The target is a DUF6894 domain-containing protein from Bradyrhizobium.

Target sequence: MARFYFNLEGKQNVDDPGGLAFENEPQAFRAAQRLATDLASVKPALRGKTCVVVTRKDRLESYYLSV

Starting antibody Fv, numbered sequentially along each chain: VH: QVQLQQSGPRLVRPSQTLSLTCAISGDSISSKSVEWSWIRQSPSRGLEWLGRTFYDGSWKNDYAVSVKSRITVNPDTSRNQFTLQLNSVTPEDTALYYCARLRSSREGSGTVIFDYWGQGTLVTVSS VL: QSALTQPASVSGSPGQSITISCTGTSSGIRLADAINWYQQHPDKAPKVLLYENSKRASGVSSRFSGSKSGNTASLTISGLQAEDQADYHCSSYDIFEGFVFGGGTKLTVL

In silico complex, binder last:
Amino acid sequence: MARFYFNLEGKQNVDDPGGLAFENEPQAFRAAQRLATDLASVKPALRGKTCVVVTRKDRLESYYLSV
Amino acid sequence: QVQLQQSGPRLVRPSQTLSLTCAISGDSISSKSVEWSWIRQSPSRGLEWLGRTFYDGSWKNDYAVSVKSRITVNPDTSRNQFTLQLNSVTPEDTALYYCARLRSSREGSGTVIFDYWGQGTLVTVSS
Amino acid sequence: QSALTQPASVSGSPGQSITISCTGTSSGIRLADAINWYQQHPDKAPKVLLYENSKRASGVSSRFSGSKSGNTASLTISGLQAEDQADYHCSSYDIFEGFVFGGGTKLTVL
């Protein structure tokens, strides 16, 4: 179990204040990919201009997914 | 097996602090795979999440924007319970208050469900 | 009003099927597979029915099913029974607003 945060960076900037706990990284990554896909559909102005940025509580790395 | 038992006063005067307690049995408040929330329900607003507390190596809180300036949720590990404090209440805070456990689905991609709820406490804010 | 919109009420007769919709607004940003459904009988706390749009919680009858198409999730109850008379709430996680609920739908079984 680890806590992952799902932030937006780019045309729209959002910091996820609480995050969600996931059993493993593949689960969190799939959730982030679905969020990026849903954003591209619901908010098309963000496409190509905003990333979903996934951070993990216990890691310094950030993972970027284009909207 | 998991049970959430609520307690606290049912009548609160305007401008006072609403205080409720949720006692946990069948689970530990410090369990890393779950989080502890307060949710309220009123005819005008329906179900409304207020905030959560959770343990991820240290205690953290996350509050709904609508109440963030007035709310505190506190864990009490020695009693295996958590509390809600809502300051400066008005009649608009009259609602049925629930505590609930929030759990990630093990099978899903991070779906989060409120799987156990307290019995509910109807709190009336009135002069 | 709510970031998730449900009809205020629906009704059906025993044995029929009914569907309750839950539509997100364009202002919400949700994890795509996080629409959950809760059943609430009078004077009782809600209990989880479905999670991830369509997966049934433990002990939930196969008469309850769910789907999501675009921005609308649907709960379908087949073989309607008197005990299905309750309020139904959809919910999701929104990275701007936290956990959100639809306004609720009162199901009447006639």

All structures and outcomes here are computed predictions, and real binding may differ.

## Mutant 1

VL Y93Q replaces a CDR-L3 tyrosine that hydrogen-bonds to target D16 and rests against L20. Predicted affinity is lower than for the starting design, which remains the baseline. The mutant cannot be placed reliably, but glutamine probably lacks the ring's reach and packing surface.

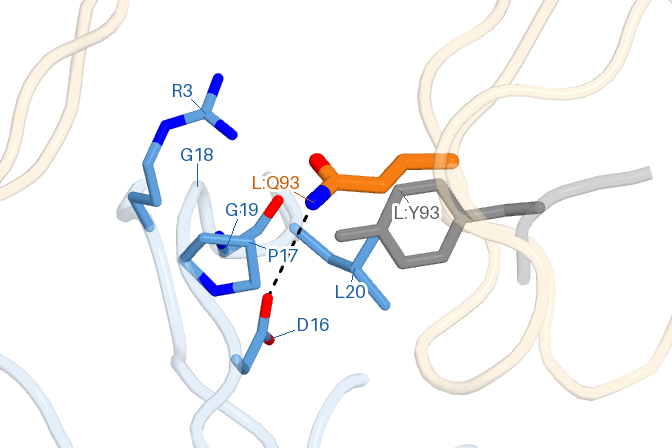
VL Y93Q, with the old side chain gray, the new one orange and target residues, including D16 and L20, blue. Only one of the repeated predictions is pictured each time, with dashes for its possible hydrogen bonds; only those that persist from model to model count as bonds in the text.

## Mutant 2

VH R52N+F54E accompanies VL L31Y. In CDR-H2, R52 contacts target G18 and G19 and F54 lies against target R3, while L31 in CDR-L1 meets target L20 and L35. The mutant is less likely to bind, by the model. No dependable complex emerges, and the three effects cannot be separated.

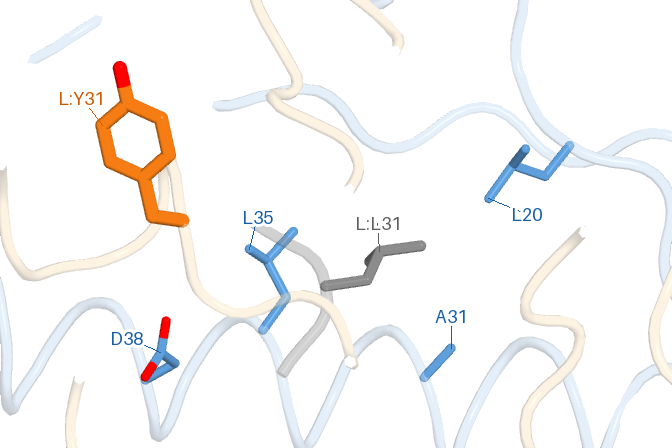
VL L31Y overlaid on the baseline pose, near target L20 and L35.

## Mutant 3

VH E35Q neutralizes a CDR-H1 glutamate that forms a salt bridge with target R3. The result is a predicted loss. The new geometry is uncertain, but because glutamine is nearly the same size, the missing charge is the likely cause.

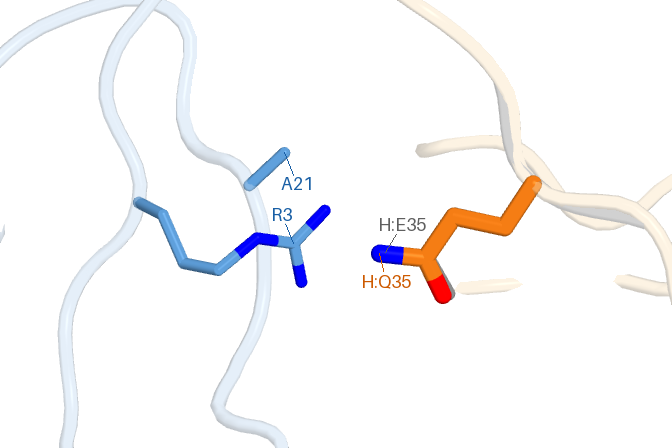
VH E35Q overlaid on the baseline pose, near target R3 and A21.

## Mutant 4

VL R30I+L31W+A32Q alters three CDR-L1 neighbors, which respectively graze target L35 and D38, contact L20 and L35, and contact R34 and D38. Predicted affinity is essentially unchanged, and the baseline stays. VL W31 meets target L20, F22 and A31, while VL I30 and Q32 only brush target D38. New contacts may offset those lost.

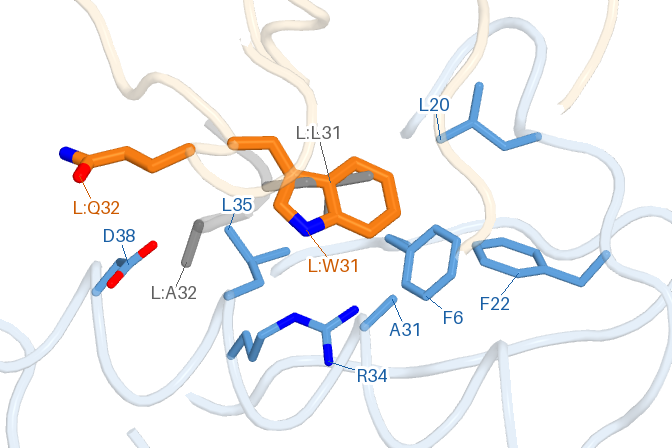
VL L31W+A32Q among target L20, F22, A31 and D38.

## Mutant 5

VH S104Y+S109K joins VL E97G. The two CDR-H3 serines hydrogen-bond to the target's A21 backbone and R34, respectively; VL E97 has no consistent partner. Predicted affinity is higher, making this the baseline.

VH Y104 keeps the backbone bond and adds packing against target M1, L20 and A21. VH K109 merely skims target F22, and VH G108 loses its bond to target Q27. The added aromatic surface plausibly helps, although no substitution is tested alone.

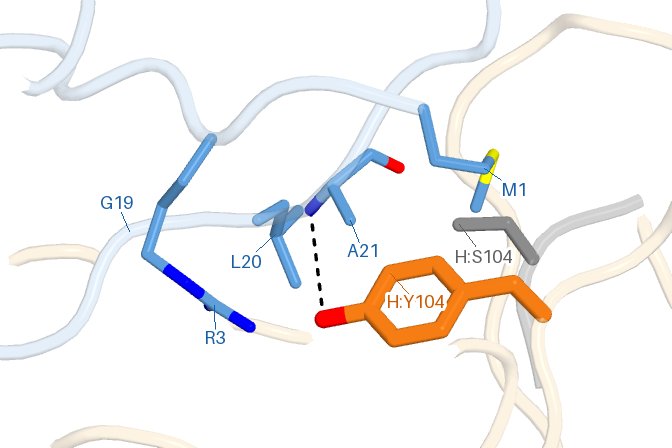
VH S104Y beside target M1, L20 and A21.

## Mutant 6

VH R52Y removes an arginine that lies against target G18 and hydrogen-bonds to the G19 backbone, but also sits near the like-charged target R3. A large predicted loss follows, with no reliable placement. Arginine's fit against this loop apparently outweighs any repulsion.

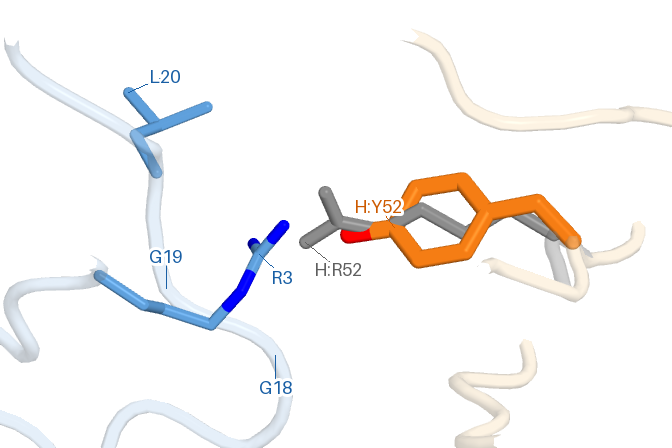
VH R52Y overlaid on the baseline pose, near target R3, G18 and G19.

## Mutant 7

VH R52W changes the same arginine, alongside VL D33L+Y93F. VL D33 touches target R34, and VL Y93 hydrogen-bonds to target D16 and G19. By the model, binding is far less likely. The complex is poorly defined; losing polar groups, including the tyrosine hydroxyl, may contribute, but replacing VH R52 could suffice.

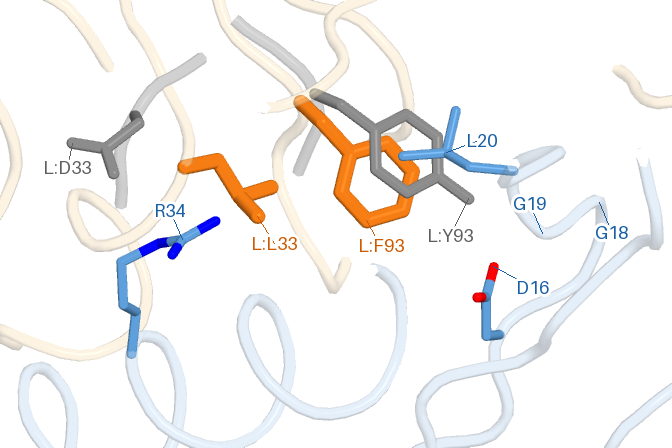
VL D33L+Y93F overlaid on the baseline pose, near target D16, G19 and R34.

## Mutant 8

VH G108Q adds a side chain where CDR-H3 lightly touches target F22 and Q27. Predicted affinity is lower. Glutamine finds no lasting partner, and the loop may need glycine's backbone freedom.

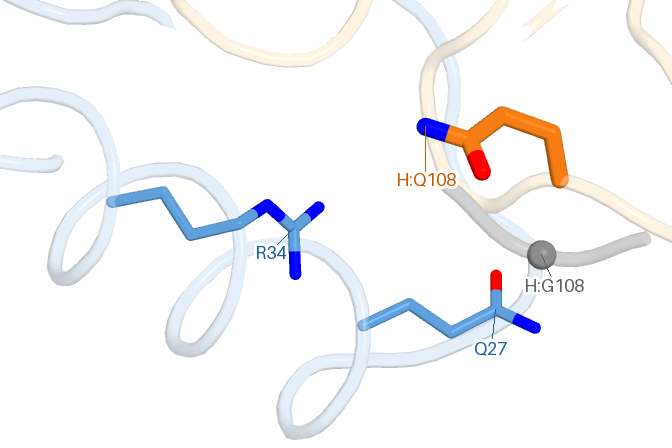
VH G108Q with target Q27 and R34.

## Mutant 9

VH F54M is combined with VL S27E+A32H. VH F54 rests on target R3, while neither VL residue has a steady contact in this baseline. The predicted loss is large. Methionine still meets target R3, histidine grazes target A31, and VH Y104 gains a bond to target R3, so the contacts do not explain the drop.

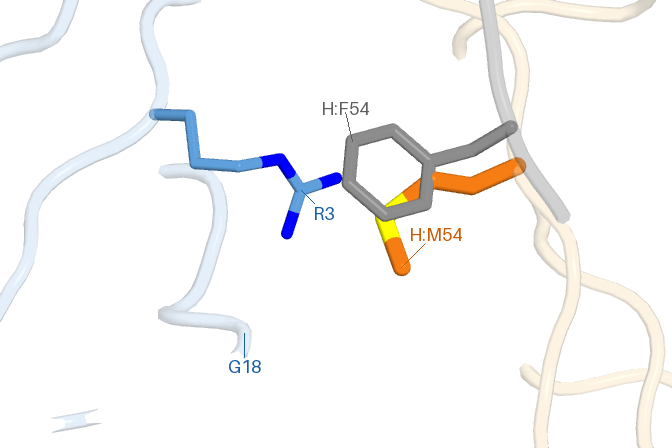
VH F54M beside target R3 and G18.

## Mutant 10

VH K109Y replaces the lysine that skims target F22. The model makes this mutant less likely to bind. Yet tyrosine lies against target Q27 and R30, and VH G108 regains its bond to target Q27. The added contacts leave the loss unexplained.

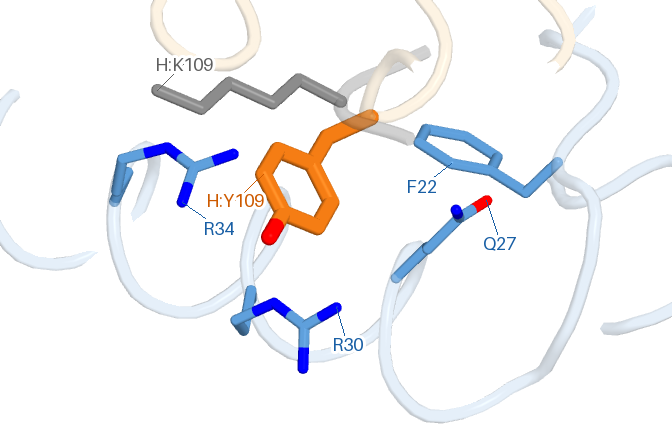
VH K109Y near target F22, Q27 and R30.

## Mutant 11

VL F96Y adds a hydroxyl to a CDR-L3 ring touching target Q12 and V14. This brings a predicted gain and is carried into the baseline. Tyrosine retains only the V14 contact. In CDR-L1, I29 trades target L35 for V14, VL S26 bonds to target K43, and VL L31 reaches target A31. The benefit may come from this neighboring loop settling differently.

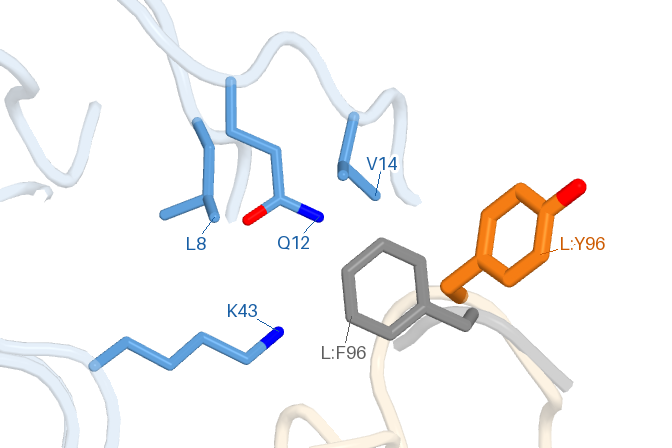
VL F96Y beside target Q12 and V14.

## Mutant 12

VH Y104F+K109Q comes with VL Y93Q. VH Y104 covers target M1, L20 and A21, VH K109 brushes target F22 and Q27, and VL Y93 engages target D16, G19 and L20. Predicted affinity is much lower, and no trustworthy arrangement results. VL Y93Q is a likely contributor, having been unfavorable alone.

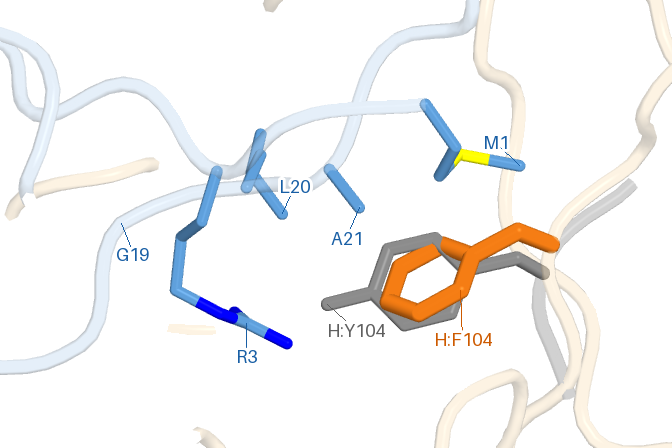
VH Y104F near target M1, L20 and A21.

## Mutant 13

VH S33D+K60N+R106S changes one residue in each VH CDR. Of these, only K60 makes even a faint contact, with target K57. The mutant is more likely to bind, by the model, and becomes the baseline.

VH N60 hydrogen-bonds to target K57, VH D56 exchanges a backbone bond to that lysine for a salt bridge, and VH D33 grazes target M1. All three substitutions make VH less positive, which may suit target R3 and K57, though their shares are unknown.

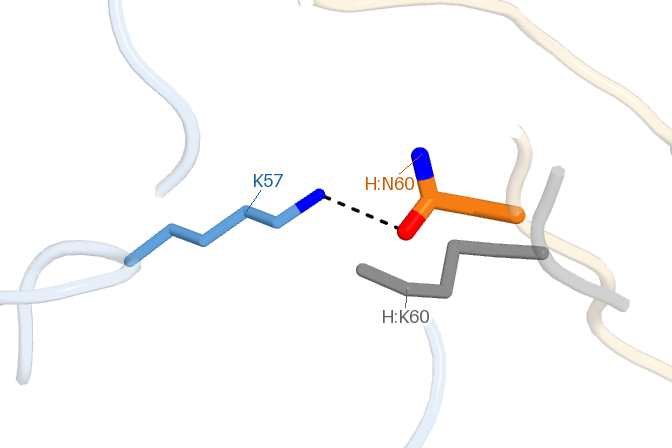
VH K60N beside target K57.

## Mutant 14

VH F54L+G110E is paired with VL I29P. VH F54 contacts target R3, VH G110 skims target L20 through F22, and VL I29 nestles against target L8, V14 and L39. The outcome is a large predicted loss.

Although VH E110 forms a salt bridge with target R34, VH L54 hardly reaches target R3, and VL P29 shifts to target L35. VH Y104 also leaves target L20. Disrupted packing may outweigh the new charge pair.

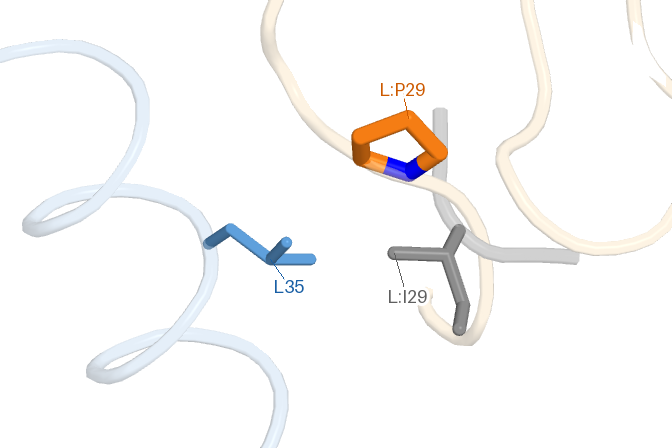
VL I29P near target L35, with the old binder overlaid on the new pose.

## Mutant 15

VH G108R accompanies VL Y96K+F99Y. The glycine shares a backbone hydrogen bond with target E23, and the two rings contact target V14 and L20, respectively. Binding becomes far less likely, by the model. VH R108 forms a salt bridge with target E23 and VL K96 still meets target V14, but VL Y99 largely withdraws from target L20. Losing either glycine's flexibility or aromatic packing could be responsible.

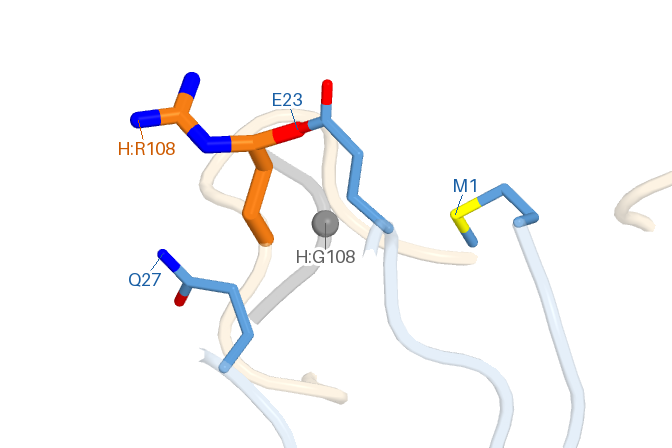
VH G108R near target E23 and Q27.

## Mutant 16

VH L102G removes a CDR-H3 side chain with no consistent target contact. Predicted affinity is far lower. Nearby VH Y104 gains a bond to target R3 but loses its packing against L20 and its bond to A21, suggesting that leucine supports the loop's shape.

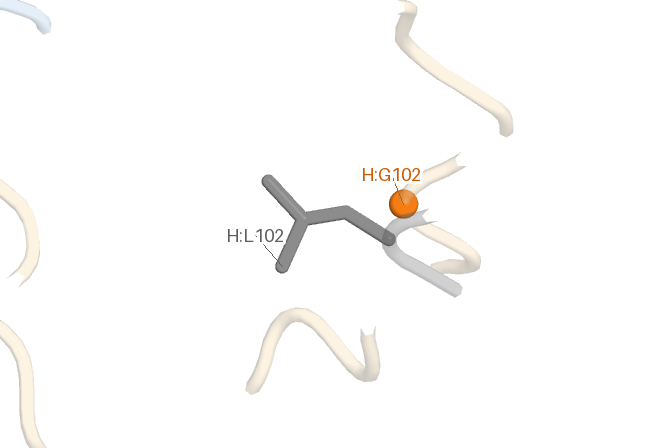
VH L102G, with no target residue close enough to draw.

## What the target favors

Mutant 13 is the best design, with predicted affinity far above the start and a moderately confident interface. It carries VH S33D+K60N+S104Y+R106S+S109K and VL F96Y+E97G.

Final sequence: VH: QVQLQQSGPRLVRPSQTLSLTCAISGDSISSKDVEWSWIRQSPSRGLEWLGRTFYDGSWNNDYAVSVKSRITVNPDTSRNQFTLQLNSVTPEDTALYYCARLRYSSEGKGTVIFDYWGQGTLVTVSS VL: QSALTQPASVSGSPGQSITISCTGTSSGIRLADAINWYQQHPDKAPKVLLYENSKRASGVSSRFSGSKSGNTASLTISGLQAEDQADYHCSSYDIYGGFVFGGGTKLTVL

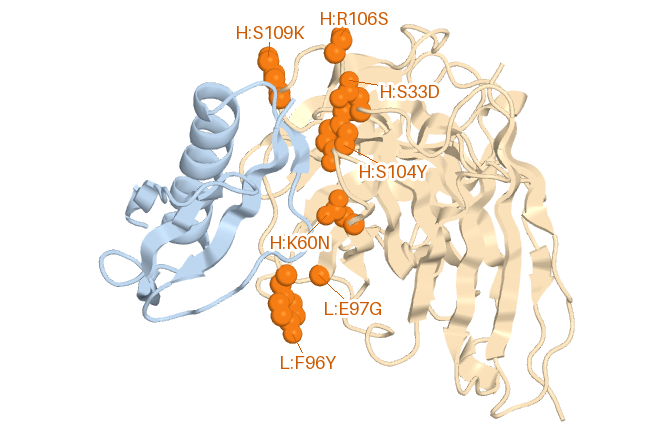
The final complex, with the target pale blue, the binder pale orange and substituted side chains as orange spheres.

The predictions favor a nonpolar center: VH Y104 and VL L31, Y93 and F99 surround target L20, while VL I29, I95 and Y96 cover target V14. Hydrogen bonds from VH R52 and VL Y93 hold the target's D16 to G19 loop. Around target R3 and K57, the preferred arrangement is acidic VH E35 and D56, aromatic VH F54 and neutral, polar VH N60, although the evidence for F54 and N60 comes from combined substitutions and D56 is never varied.

The predictions argue against neutralizing VH E35, replacing VH R52 or VL Y93, enlarging VH G108 or stripping VH L102 of its side chain. An extra contact or salt bridge does not ensure a predicted gain, and residues that hardly touch the target may still position those that do.